# Editing an antibody Fv against a bacterial mannose-6-phosphate isomerase type II C-terminal domain-containing protein

Target sequence: MQIIEKPWGQEEIIEINDRYMMKRLTMWKGHSCSLQYHNQKKETIFVLSGRLRISLGPNKDELSSRVYTKGETITISPGEIHRMEGVEDSVYLEASTPELDDVVRLADSYGRSAE

Starting Fv, numbered sequentially along each chain: VH: EVQLQQSGPELVQPGASVKISCKTSGYSYAFYYLHWVKQSHGKSLEWIGGIDLNTGRTSYKQSFKDKATLTVDKSSSTAYMELNSLTSEDSAVYYCATYLMDYWGQGTLVTVSA VL: DILLTQSPAILSVSPGERVSFSCRASQSIDYELHWFQQRINGSPRLLIEYAKSLFSGIPSRFSGSGSGTDFTLTINSVESEDIADYYCQQGFQKPYTFGSGTKLEIK

The two are predicted to dock like this:
Amino acid sequence: MQIIEKPWGQEEIIEINDRYMMKRLTMWKGHSCSLQYHNQKKETIFVLSGRLRISLGPNKDELSSRVYTKGETITISPGEIHRMEGVEDSVYLEASTPELDDVVRLADSYGRSAE
Amino acid sequence: EVQLQQSGPELVQPGASVKISCKTSGYSYAFYYLHWVKQSHGKSLEWIGGIDLNTGRTSYKQSFKDKATLTVDKSSSTAYMELNSLTSEDSAVYYCATYLMDYWGQGTLVTVSA
Amino acid sequence: DILLTQSPAILSVSPGERVSFSCRASQSIDYELHWFQQRINGSPRLLIEYAKSLFSGIPSRFSGSGSGTDFTLTINSVESEDIADYYCQQGFQKPYTFGSGTKLEIK
Repeated sequence: MQIIEKPWGQEEIIEINDRYMMKRLTMWKGHSCSLQYHNQKKETIFVLSGRLRISLGPNKDELSSRVYTKGETITISPGEIHRMEGVEDSVYLEASTPELDDVVRLADSYGRSAE
Repeated sequence: EVQLQQSGPELVQPGASVKISCKTSGYSYAFYYLHWVKQSHGKSLEWIGGIDLNTGRTSYKQSFKDKATLTVDKSSSTAYMELNSLTSEDSAVYYCATYLMDYWGQGTLVTVSA
Repeated sequence: DILLTQSPAILSVSPGERVSFSCRASQSIDYELHWFQQRINGSPRLLIEYAKSLFSGIPSRFSGSGSGTDFTLTINSVESEDIADYYCQQGFQKPYTFGSGTKLEIK
């Protein structure tokens, strides 16, 4: 089982094959991933624990945010700009289509001030 | 153990083509995608593009779109890069690397000479 | 394309000294910055991923820091086996790019 350590938490790869990917992710409190979208990848997030803020929208200036907790889900479609942020230490599952290199990160995705 | 074994050095004439292979073994998840990277003598590394080994889907740096063609043979776990219309500017060592760039091939030297 | 500027081009230090390698991105790349070592006649070797995460099997004398545009690789006590070229690489946005490198020499 491959674990990838990130500054915001970690990704544990549960499964990758030619049909789907499945990951378990940890997002630490006060951290976030990049603002991004996918051209083809579709993914479903299932929150296992914690309080995960998920921002979603058609462009970086029109994002809506909601806090997700245990058992809550959201499906992110191709083209939807999104970001996950830990309001608390959070663990979630990601199931997706298998496009590994299908990520477009936005240049101004580090929305927090440099403190 | 994950291994990427590249084909041997090539000495070719200007205007010719060359096809470099990268055979993967060991770890199936790491082999669902490969990067290709160029390193000219005394210069930095340059990303050429990459290929999804399951779907054959490719992406290229714009400057390599007309120079390089990436393909895969899934039955042999071998990826290929073909470089066409070779010039002296194409003389370099070429690497394949896994998706996370944690494993690299040994490199393939291509020398283009008259 | 995102330009990665590494400085200095050459570092010459004595064994046991602390050294730092600088990498500056032309735009924010969040934490998507990775460090590689390349010894003479060798392939690149991943040292640090995602700015600060020490890759498995890499000695603890290596560390990384930074985010956004300014990143640092540090060797806290240089050893003779550390003679190599060091590259930063951004995985934030295609085309992926590498810095021009810093050569470490030990006297």

All structures and effects on binding described here are computed, not measured.

## Light Lys52→Ser

Problem: What does light Lys52→Ser do in CDR-L2?

Solution: Predicted binding is much weaker, so the starting design remains the incumbent. Lys52 rests against target Pro7, which a short serine may struggle to reach. The variant has no reliable pose, however, and so small a contact hardly explains the drop.

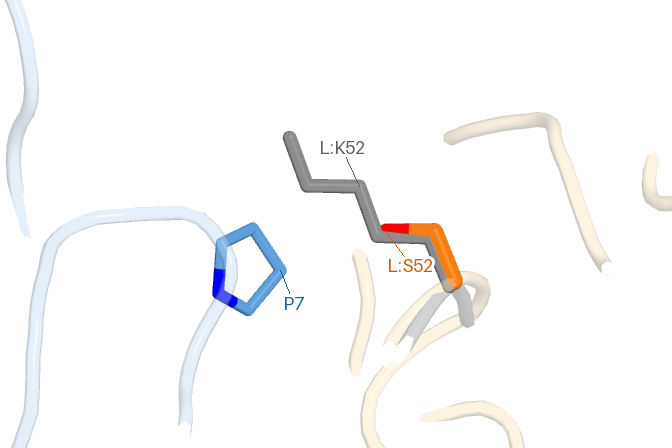
Light Lys52→Ser is overlaid on the incumbent's pose near Pro7, with the old side chain gray, the new one orange and target residues blue. These views use one predicted model apiece and draw its polar contacts as dashes; some don't hold up in repeat predictions, and the text doesn't count them.

## Heavy Leu100→Ser, light Tyr50→Gln/Tyr96→Arg

Problem: How does heavy Leu100→Ser fare with light Tyr50→Gln/Tyr96→Arg?

Solution: The modelled interface deteriorates sharply. In the incumbent, heavy Leu100 meets target Ile4, light Tyr50 covers target Ile4, Lys6 and Pro7, and light Tyr96 hydrogen-bonds to target Asp101. Polar replacements plausibly strip nonpolar cover from Ile4, but no dependable pose emerges and no edit can be singled out.

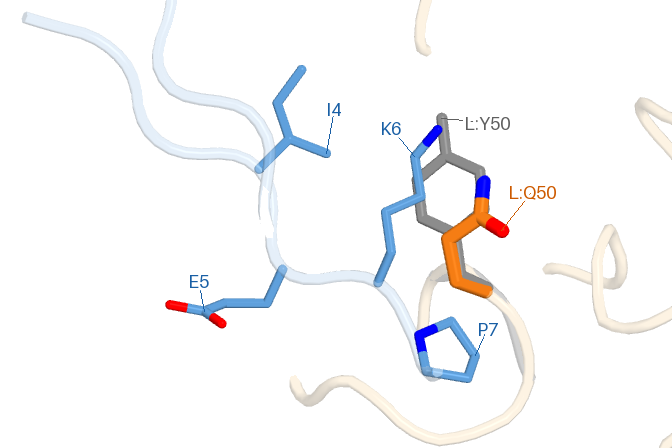
Light Tyr50→Gln is overlaid on the incumbent's pose beside target Ile4, Lys6 and Pro7.

## Heavy Tyr29→His/Arg57→Lys, light Lys52→Arg

Problem: What follows from heavy Tyr29→His/Arg57→Lys with light Lys52→Arg?

Solution: Predicted binding becomes far weaker, and the placement uncertain. Histidine offers less nonpolar surface than Tyr29, which leans on target Ile16. The other edits preserve positive charge but change its shape and reach: Arg57 only grazes target Gln40, Glu99 and Asp102, while Lys52 touches target Pro7. Any could contribute.

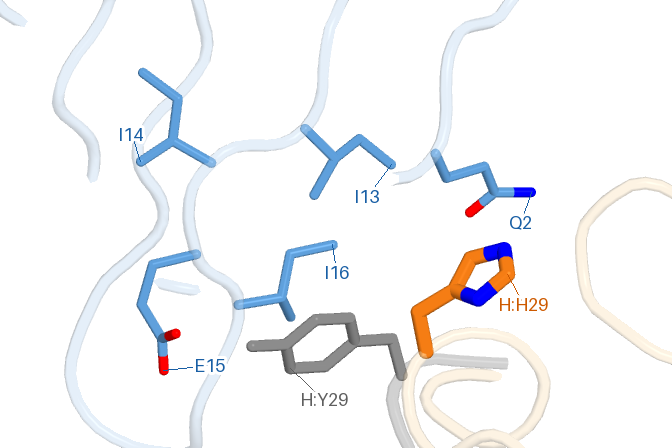
Heavy Tyr29→His is overlaid on the incumbent's pose near target Gln2, Ile13 and Ile16.

## Light Asp30→Glu

Problem: How does light Asp30→Glu affect CDR-L1?

Solution: Predicted binding is essentially unchanged, and the edit is not kept. Glutamate retains the hydrogen bond to target Ser34 and adds packing against Ser34 and Asp108, while heavy Tyr33 gains contact with target Leu100. The longer acid apparently fits, but extra contact brings no clear benefit.

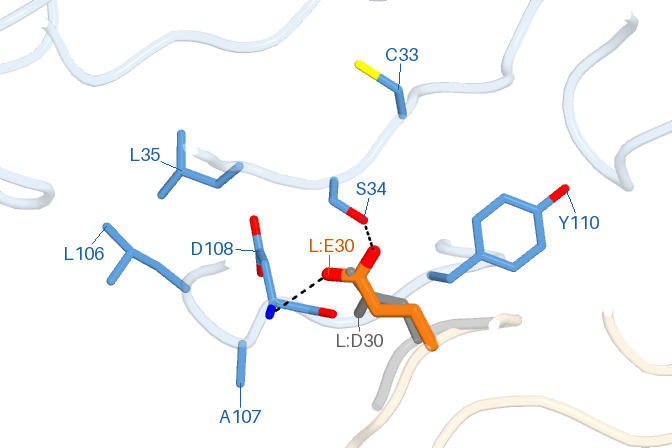
Light Asp30→Glu is shown with target Ser34 and Asp108.

## Heavy Tyr32→Phe, light Phe92→Tyr/Tyr96→Ile

Problem: What happens with heavy Tyr32→Phe and light Phe92→Tyr/Tyr96→Ile?

Solution: The modelled interface deteriorates severely, leaving no trustworthy pose. Heavy Tyr32 lies against target Ile16 and Asn17, and light Phe92 against target Arg105, Leu106 and Ala107. Both keep their rings, whereas isoleucine cannot reproduce Tyr96's hydrogen bond to target Asp101. That loss is a plausible cause, though not isolated here.

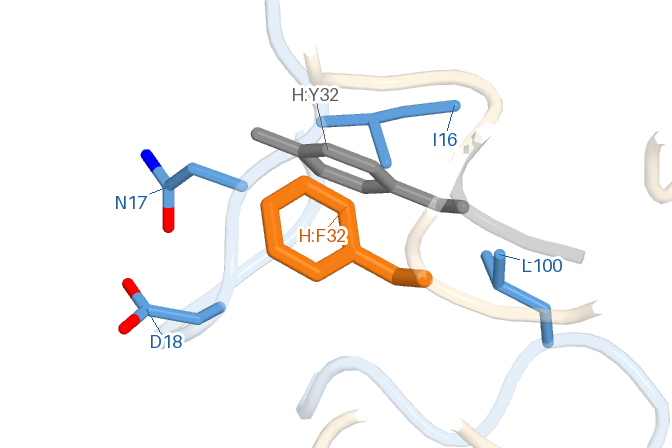
Heavy Tyr32→Phe is shown near target Ile16 and Asn17.

## Heavy Tyr33→Trp, light Tyr50→Trp/Gly91→Lys

Problem: What is the effect of heavy Tyr33→Trp with light Tyr50→Trp/Gly91→Lys?

Solution: Predicted binding is much weaker. Tryptophan lacks the hydroxyl Tyr33 offers target Asp101, and may crowd Tyr50's place beside target Ile4, Lys6 and Pro7. Gly91 bonds through its backbone to target Arg105, so lysine could bring like charges together. Without a credible pose, these remain conjectures.

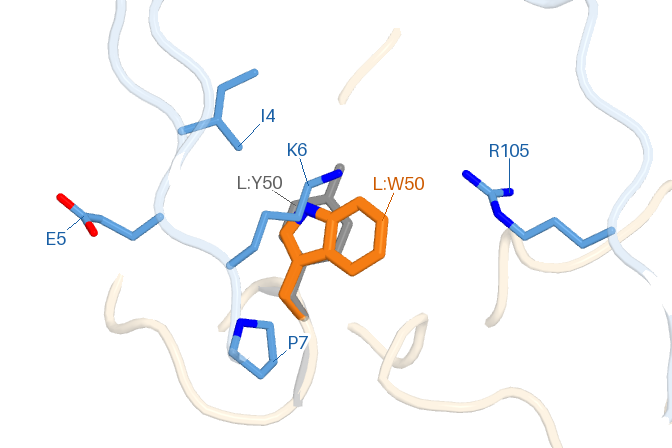
Light Tyr50→Trp is overlaid on the incumbent's pose near target Ile4, Lys6, Pro7 and Arg105.

## Heavy Phe31→Leu

Problem: What does heavy Phe31→Leu do in CDR-H1?

Solution: The modelled interface improves, and this variant becomes the incumbent. Neither side chain consistently touches the target, so direct contacts do not explain the gain. The smaller hydrophobic residue may let the loop settle differently.

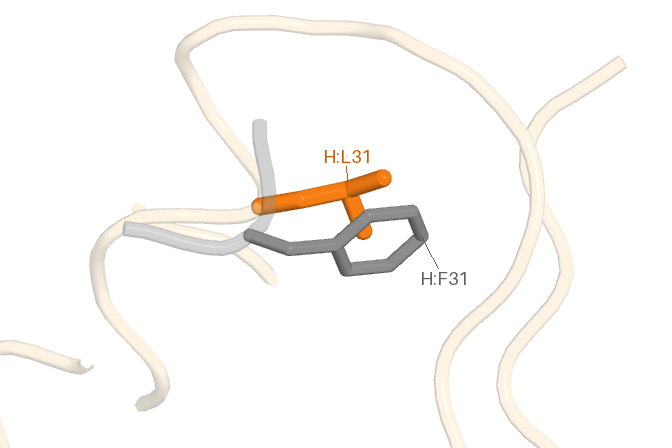
Heavy Phe31→Leu is shown with no target residue close enough to draw.

## Heavy Tyr99→Phe, light Lys52→Ser/Lys94→Asp

Problem: How does heavy Tyr99→Phe combine with light Lys52→Ser/Lys94→Asp?

Solution: Predicted binding turns far weaker, with no settled pose. Phenylalanine lacks the hydroxyl of Tyr99, which hydrogen-bonds to the backbone of target Leu100. Lys94 forms a salt bridge with target Asp101, so aspartate would replace attraction with repulsion. Both are likelier causes than the edit at Lys52, which has no lasting contact in this incumbent.

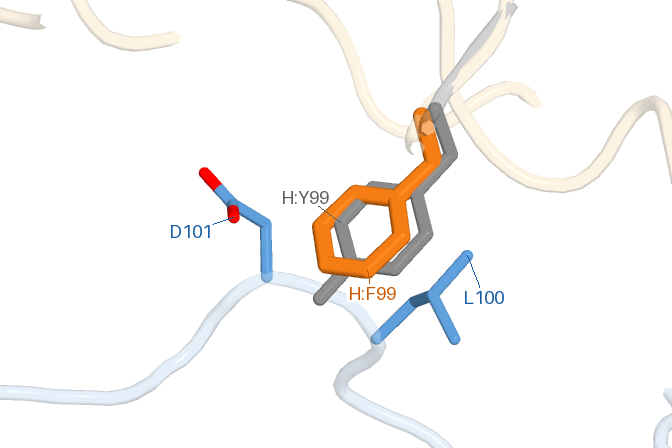
Heavy Tyr99→Phe is overlaid on the incumbent's pose beside target Leu100 and Asp101.

## Light Tyr31→Ser/Glu32→Asp/Phe92→Tyr

Problem: What comes of light Tyr31→Ser/Glu32→Asp/Phe92→Tyr?

Solution: The modelled interface deteriorates greatly and cannot be placed reliably. Serine removes a ring that packs against target Pro7 and Trp8, from a tyrosine that also hydrogen-bonds to Trp8. Aspartate may be too short for Glu32's salt bridge with target Arg105, and Tyr92 adds a polar group near target Leu106 and Ala107. Their separate effects are unknown.

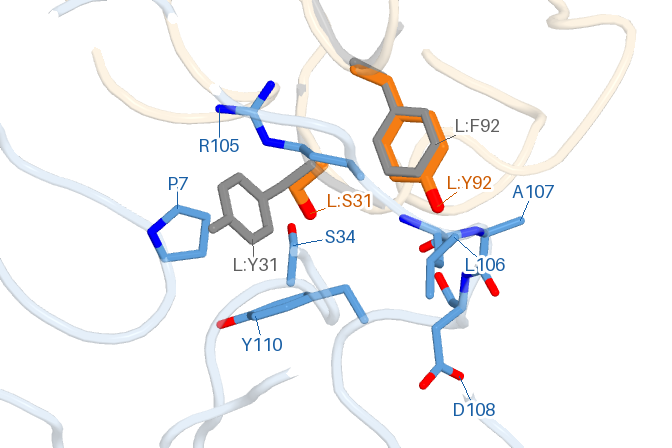
Light Tyr31→Ser/Phe92→Tyr is overlaid on the incumbent's pose near target Pro7, Arg105, Leu106 and Ala107.

## Heavy Ser28→Tyr/Asn54→His, light Ser53→Trp

Problem: How do heavy Ser28→Tyr/Asn54→His and light Ser53→Trp fare together?

Solution: Much weaker binding is predicted. Ser28 brushes target Gln2, Asn54 sits against target Asp18, and Ser53 hydrogen-bonds to the backbone of target Glu5. Each small polar residue becomes a ring, so crowding is possible, particularly beside the Glu5 strand. The pose is too uncertain to confirm it.

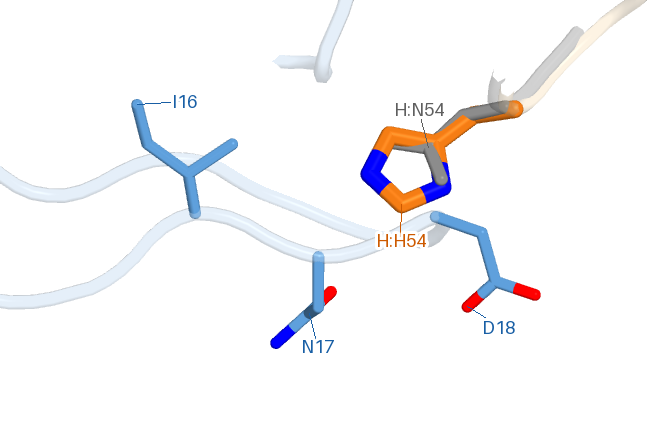
Heavy Asn54→His is shown near target Ile16, Asn17 and Asp18.

## Light Gly91→Ser

Problem: What does light Gly91→Ser do in CDR-L3?

Solution: The modelled interface holds about level, and the incumbent stays. The hydrogen bond to target Arg105 survives, as it uses the binder's backbone. Elsewhere, light Tyr96 gains packing against target Asp101, while heavy Arg57 loses its hydrogen bond to target Gln40. There seems to be room for a small side chain.

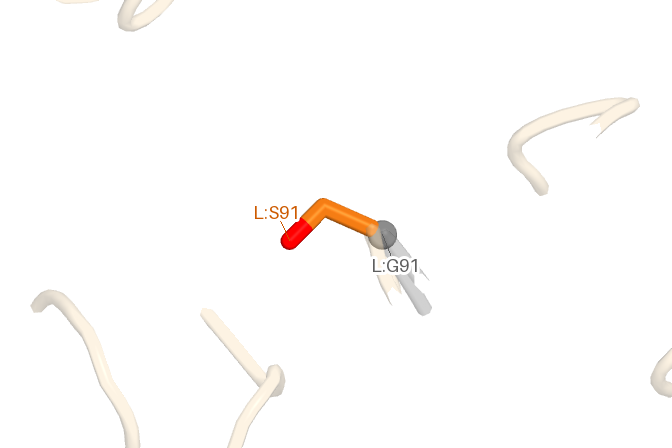
Light Gly91→Ser is shown with no target residue close enough to draw.

## Heavy Ser28→Asp/Asp52→Phe, light Gly91→Ser

Problem: What happens when heavy Ser28→Asp/Asp52→Phe accompanies light Gly91→Ser?

Solution: Predicted binding is far weaker, and no firm pose forms. Since Gly91→Ser is neutral alone, suspicion falls on the heavy edits. Phenylalanine's side chain cannot replace Asp52's hydrogen bond to the backbone of target Leu100, while Asp28 introduces charge at a glancing contact with target Gln2.

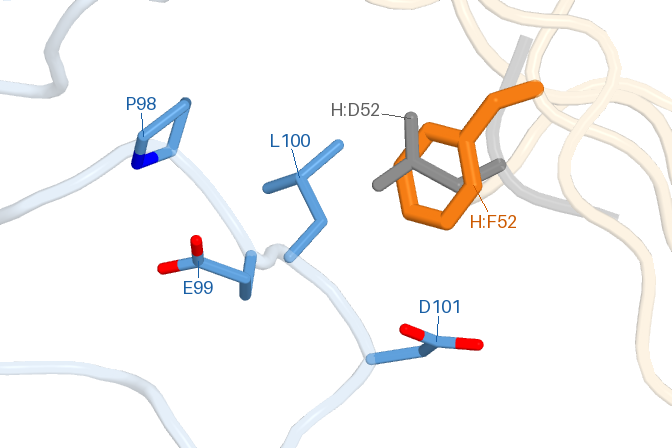
Heavy Asp52→Phe is shown beside target Pro98, Glu99, Leu100 and Asp101.

## Heavy Leu100→Ile

Problem: How does heavy Leu100→Ile affect CDR-H3?

Solution: The modelled interface deteriorates sharply. Leucine packs against target Ile4, whereas isoleucine makes no persistent target contact. The two are equal in size and similarly hydrophobic, which points to shape. Isoleucine branches nearer the backbone and may disturb the loop beyond this contact.

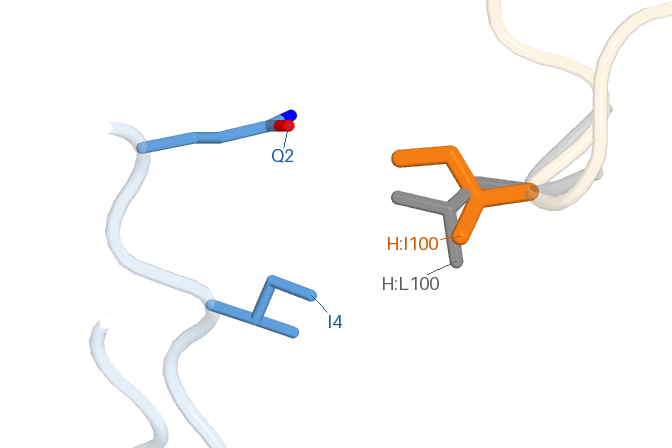
Heavy Leu100→Ile is shown near target Gln2 and Ile4.

## Heavy Tyr29→Asn, light Gln27→Val/Glu32→Trp

Problem: What results from heavy Tyr29→Asn with light Gln27→Val/Glu32→Trp?

Solution: Predicted binding is much weaker, with no convincing pose. Tyr29 now spans target Gln2, Ile13, Ile16 and Leu100, a largely nonpolar patch that asparagine would cover poorly. Tryptophan also removes the charge that pairs Glu32 with target Arg105. Gln27 has no stable contact, making the other edits likelier causes.

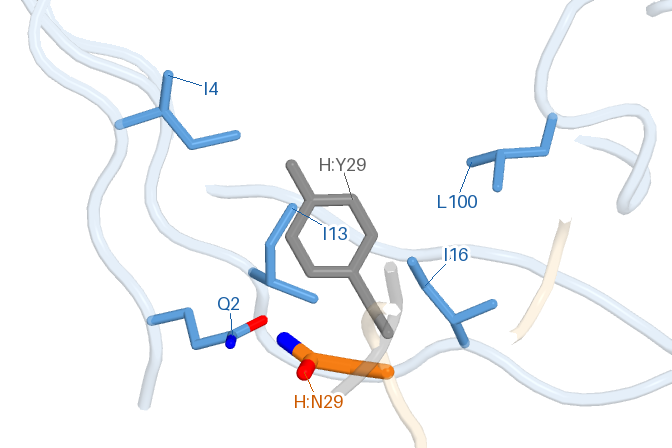
Heavy Tyr29→Asn is overlaid on the incumbent's pose near target Gln2, Ile13, Ile16 and Leu100.

## Heavy Tyr33→Glu/Arg57→Leu, light Tyr31→Leu

Problem: How does heavy Tyr33→Glu/Arg57→Leu fare with light Tyr31→Leu?

Solution: The modelled interface deteriorates severely, and its arrangement is unresolved. Glu33 would put an acid where tyrosine hydrogen-bonds to target Asp101. The leucine side chains cannot supply the hydrogen bonds from Arg57 to target Gln40 or from Tyr31 to target Trp8. Repulsion and lost polar contacts may both contribute.

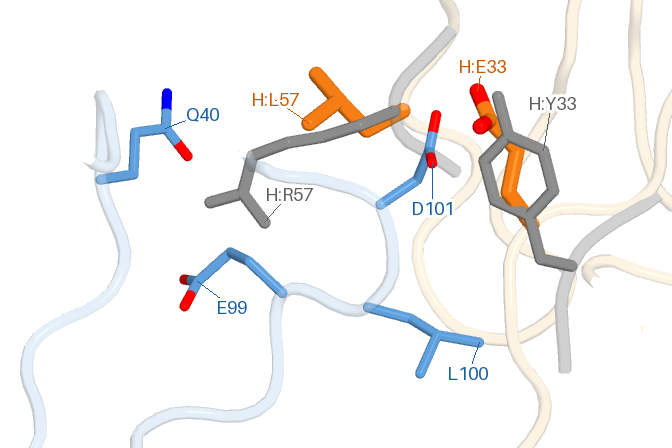
Heavy Tyr33→Glu/Arg57→Leu is overlaid on the incumbent's pose near target Gln40 and Asp101.

## Light Tyr96→Phe

Problem: What does light Tyr96→Phe do in CDR-L3?

Solution: Predicted binding is far weaker, and the pose becomes unreliable. This edit removes only the hydroxyl that hydrogen-bonds to target Asp101, suggesting that the bond matters and a ring alone is insufficient. The earlier variants with arginine or isoleucine here lack that hydroxyl too.

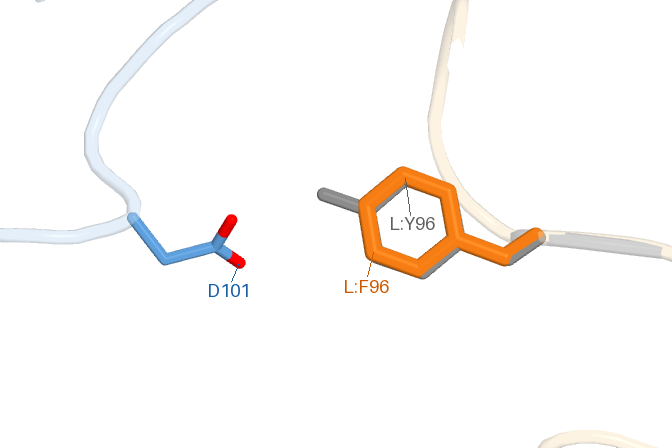
Light Tyr96→Phe is overlaid on the incumbent's pose beside target Asp101.

## Heavy Ala30→Arg/Leu53→Ile, light Asp30→Glu

Problem: What follows from heavy Ala30→Arg/Leu53→Ile with light Asp30→Glu?

Solution: Predicted binding is stronger, and all three edits enter the incumbent. Arg30 hydrogen-bonds to target Gln2, where alanine had no steady contact. Heavy position 53 makes no lasting contact with either side chain, and light Glu30 packs against target Ser34 in place of the aspartate's hydrogen bond.

Light Tyr96 gains packing against target Asp101, while heavy Tyr99 loses its bond to the backbone of target Leu100. Heavy Leu100 also leaves target Ile4, so that contact alone probably does not explain the Leu100→Ile result. Arginine's reach is a plausible source of the gain, but no variant isolates it.

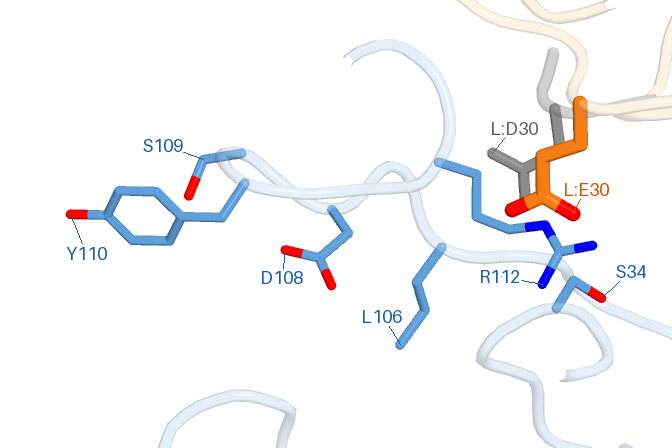
Light Asp30→Glu is shown near target Ser34, Leu106 and Asp108.

## Heavy Tyr27→Thr/Leu34→Pro, light Lys52→Ser

Problem: What comes of heavy Tyr27→Thr/Leu34→Pro with light Lys52→Ser?

Solution: The modelled interface improves, and these edits are carried forward. Neither heavy position steadily contacts the target before or after, and Ser52 merely skims target Pro7. Heavy Tyr99 gains a hydrogen bond to the backbone of target Asp101, perhaps through a shift in the loops, though direct contacts explain little.

Lys52→Ser alone makes predicted binding much weaker in the starting design, where lysine touches Pro7. Here the lysine has already lost that contact, so the edit's effect seems to depend on its surroundings.

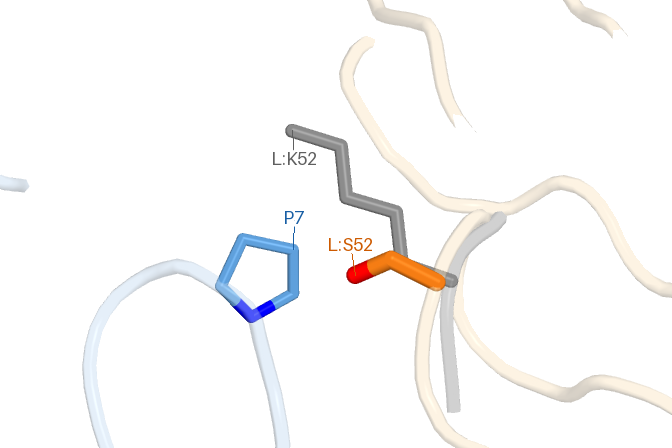
Light Lys52→Ser is shown near target Pro7.

## The overall design and what the target favors

The best design carries heavy Tyr27→Thr/Ala30→Arg/Phe31→Leu/Leu34→Pro/Leu53→Ile and light Asp30→Glu/Lys52→Ser. Its predicted binding is far stronger than at the start, and its interface is modelled with confidence.

Final Fv: VH: EVQLQQSGPELVQPGASVKISCKTSGTSYRLYYPHWVKQSHGKSLEWIGGIDINTGRTSYKQSFKDKATLTVDKSSSTAYMELNSLTSEDSAVYYCATYLMDYWGQGTLVTVSA VL: DILLTQSPAILSVSPGERVSFSCRASQSIEYELHWFQQRINGSPRLLIEYASSLFSGIPSRFSGSGSGTDFTLTINSVESEDIADYYCQQGFQKPYTFGSGTKLEIK

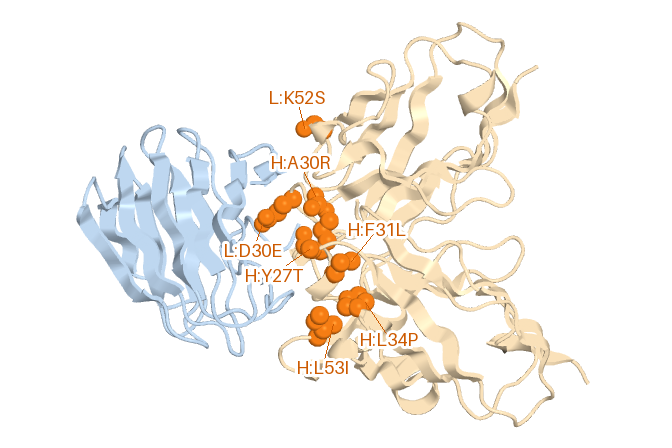
The final complex shows the target in pale blue, the binder in pale orange and the side chains that differ from the start as orange spheres.

The predictions favor surrounding the target's Leu100 and Asp101 with rings and polar partners. Light Tyr96 offers a hydroxyl, the best-supported requirement, and light Lys94 a positive charge. Heavy Tyr33 and Tyr99 pack against this loop, while heavy Asp52 and Tyr99 hydrogen-bond to its backbone. Target Arg105 pairs with an acid of glutamate's reach at light 32 and with the backbone of light 91 to 93, where glycine or serine suits position 91.

Along the target's N-terminal region, the models favor tyrosines: heavy Tyr29 and Tyr32 around Ile13 and Ile16, light Tyr50 on Ile4 and Lys6, and light Tyr31 on Pro7 and Trp8. Small light Ser53 bonds to the backbone of target Glu5, and long heavy Arg30 reaches target Gln2. Most of these preferences rest on combined edits and are correspondingly tentative.

The predicted gains all include edits at positions without steady target contact, so such positions merit exploring. The predictions argue most directly against removing the light Tyr96 hydroxyl or putting isoleucine at heavy 100. More tentatively, they disfavor new acids facing target Asp101, shrinking the contacting tyrosines, and forcing bulky side chains into small polar sites.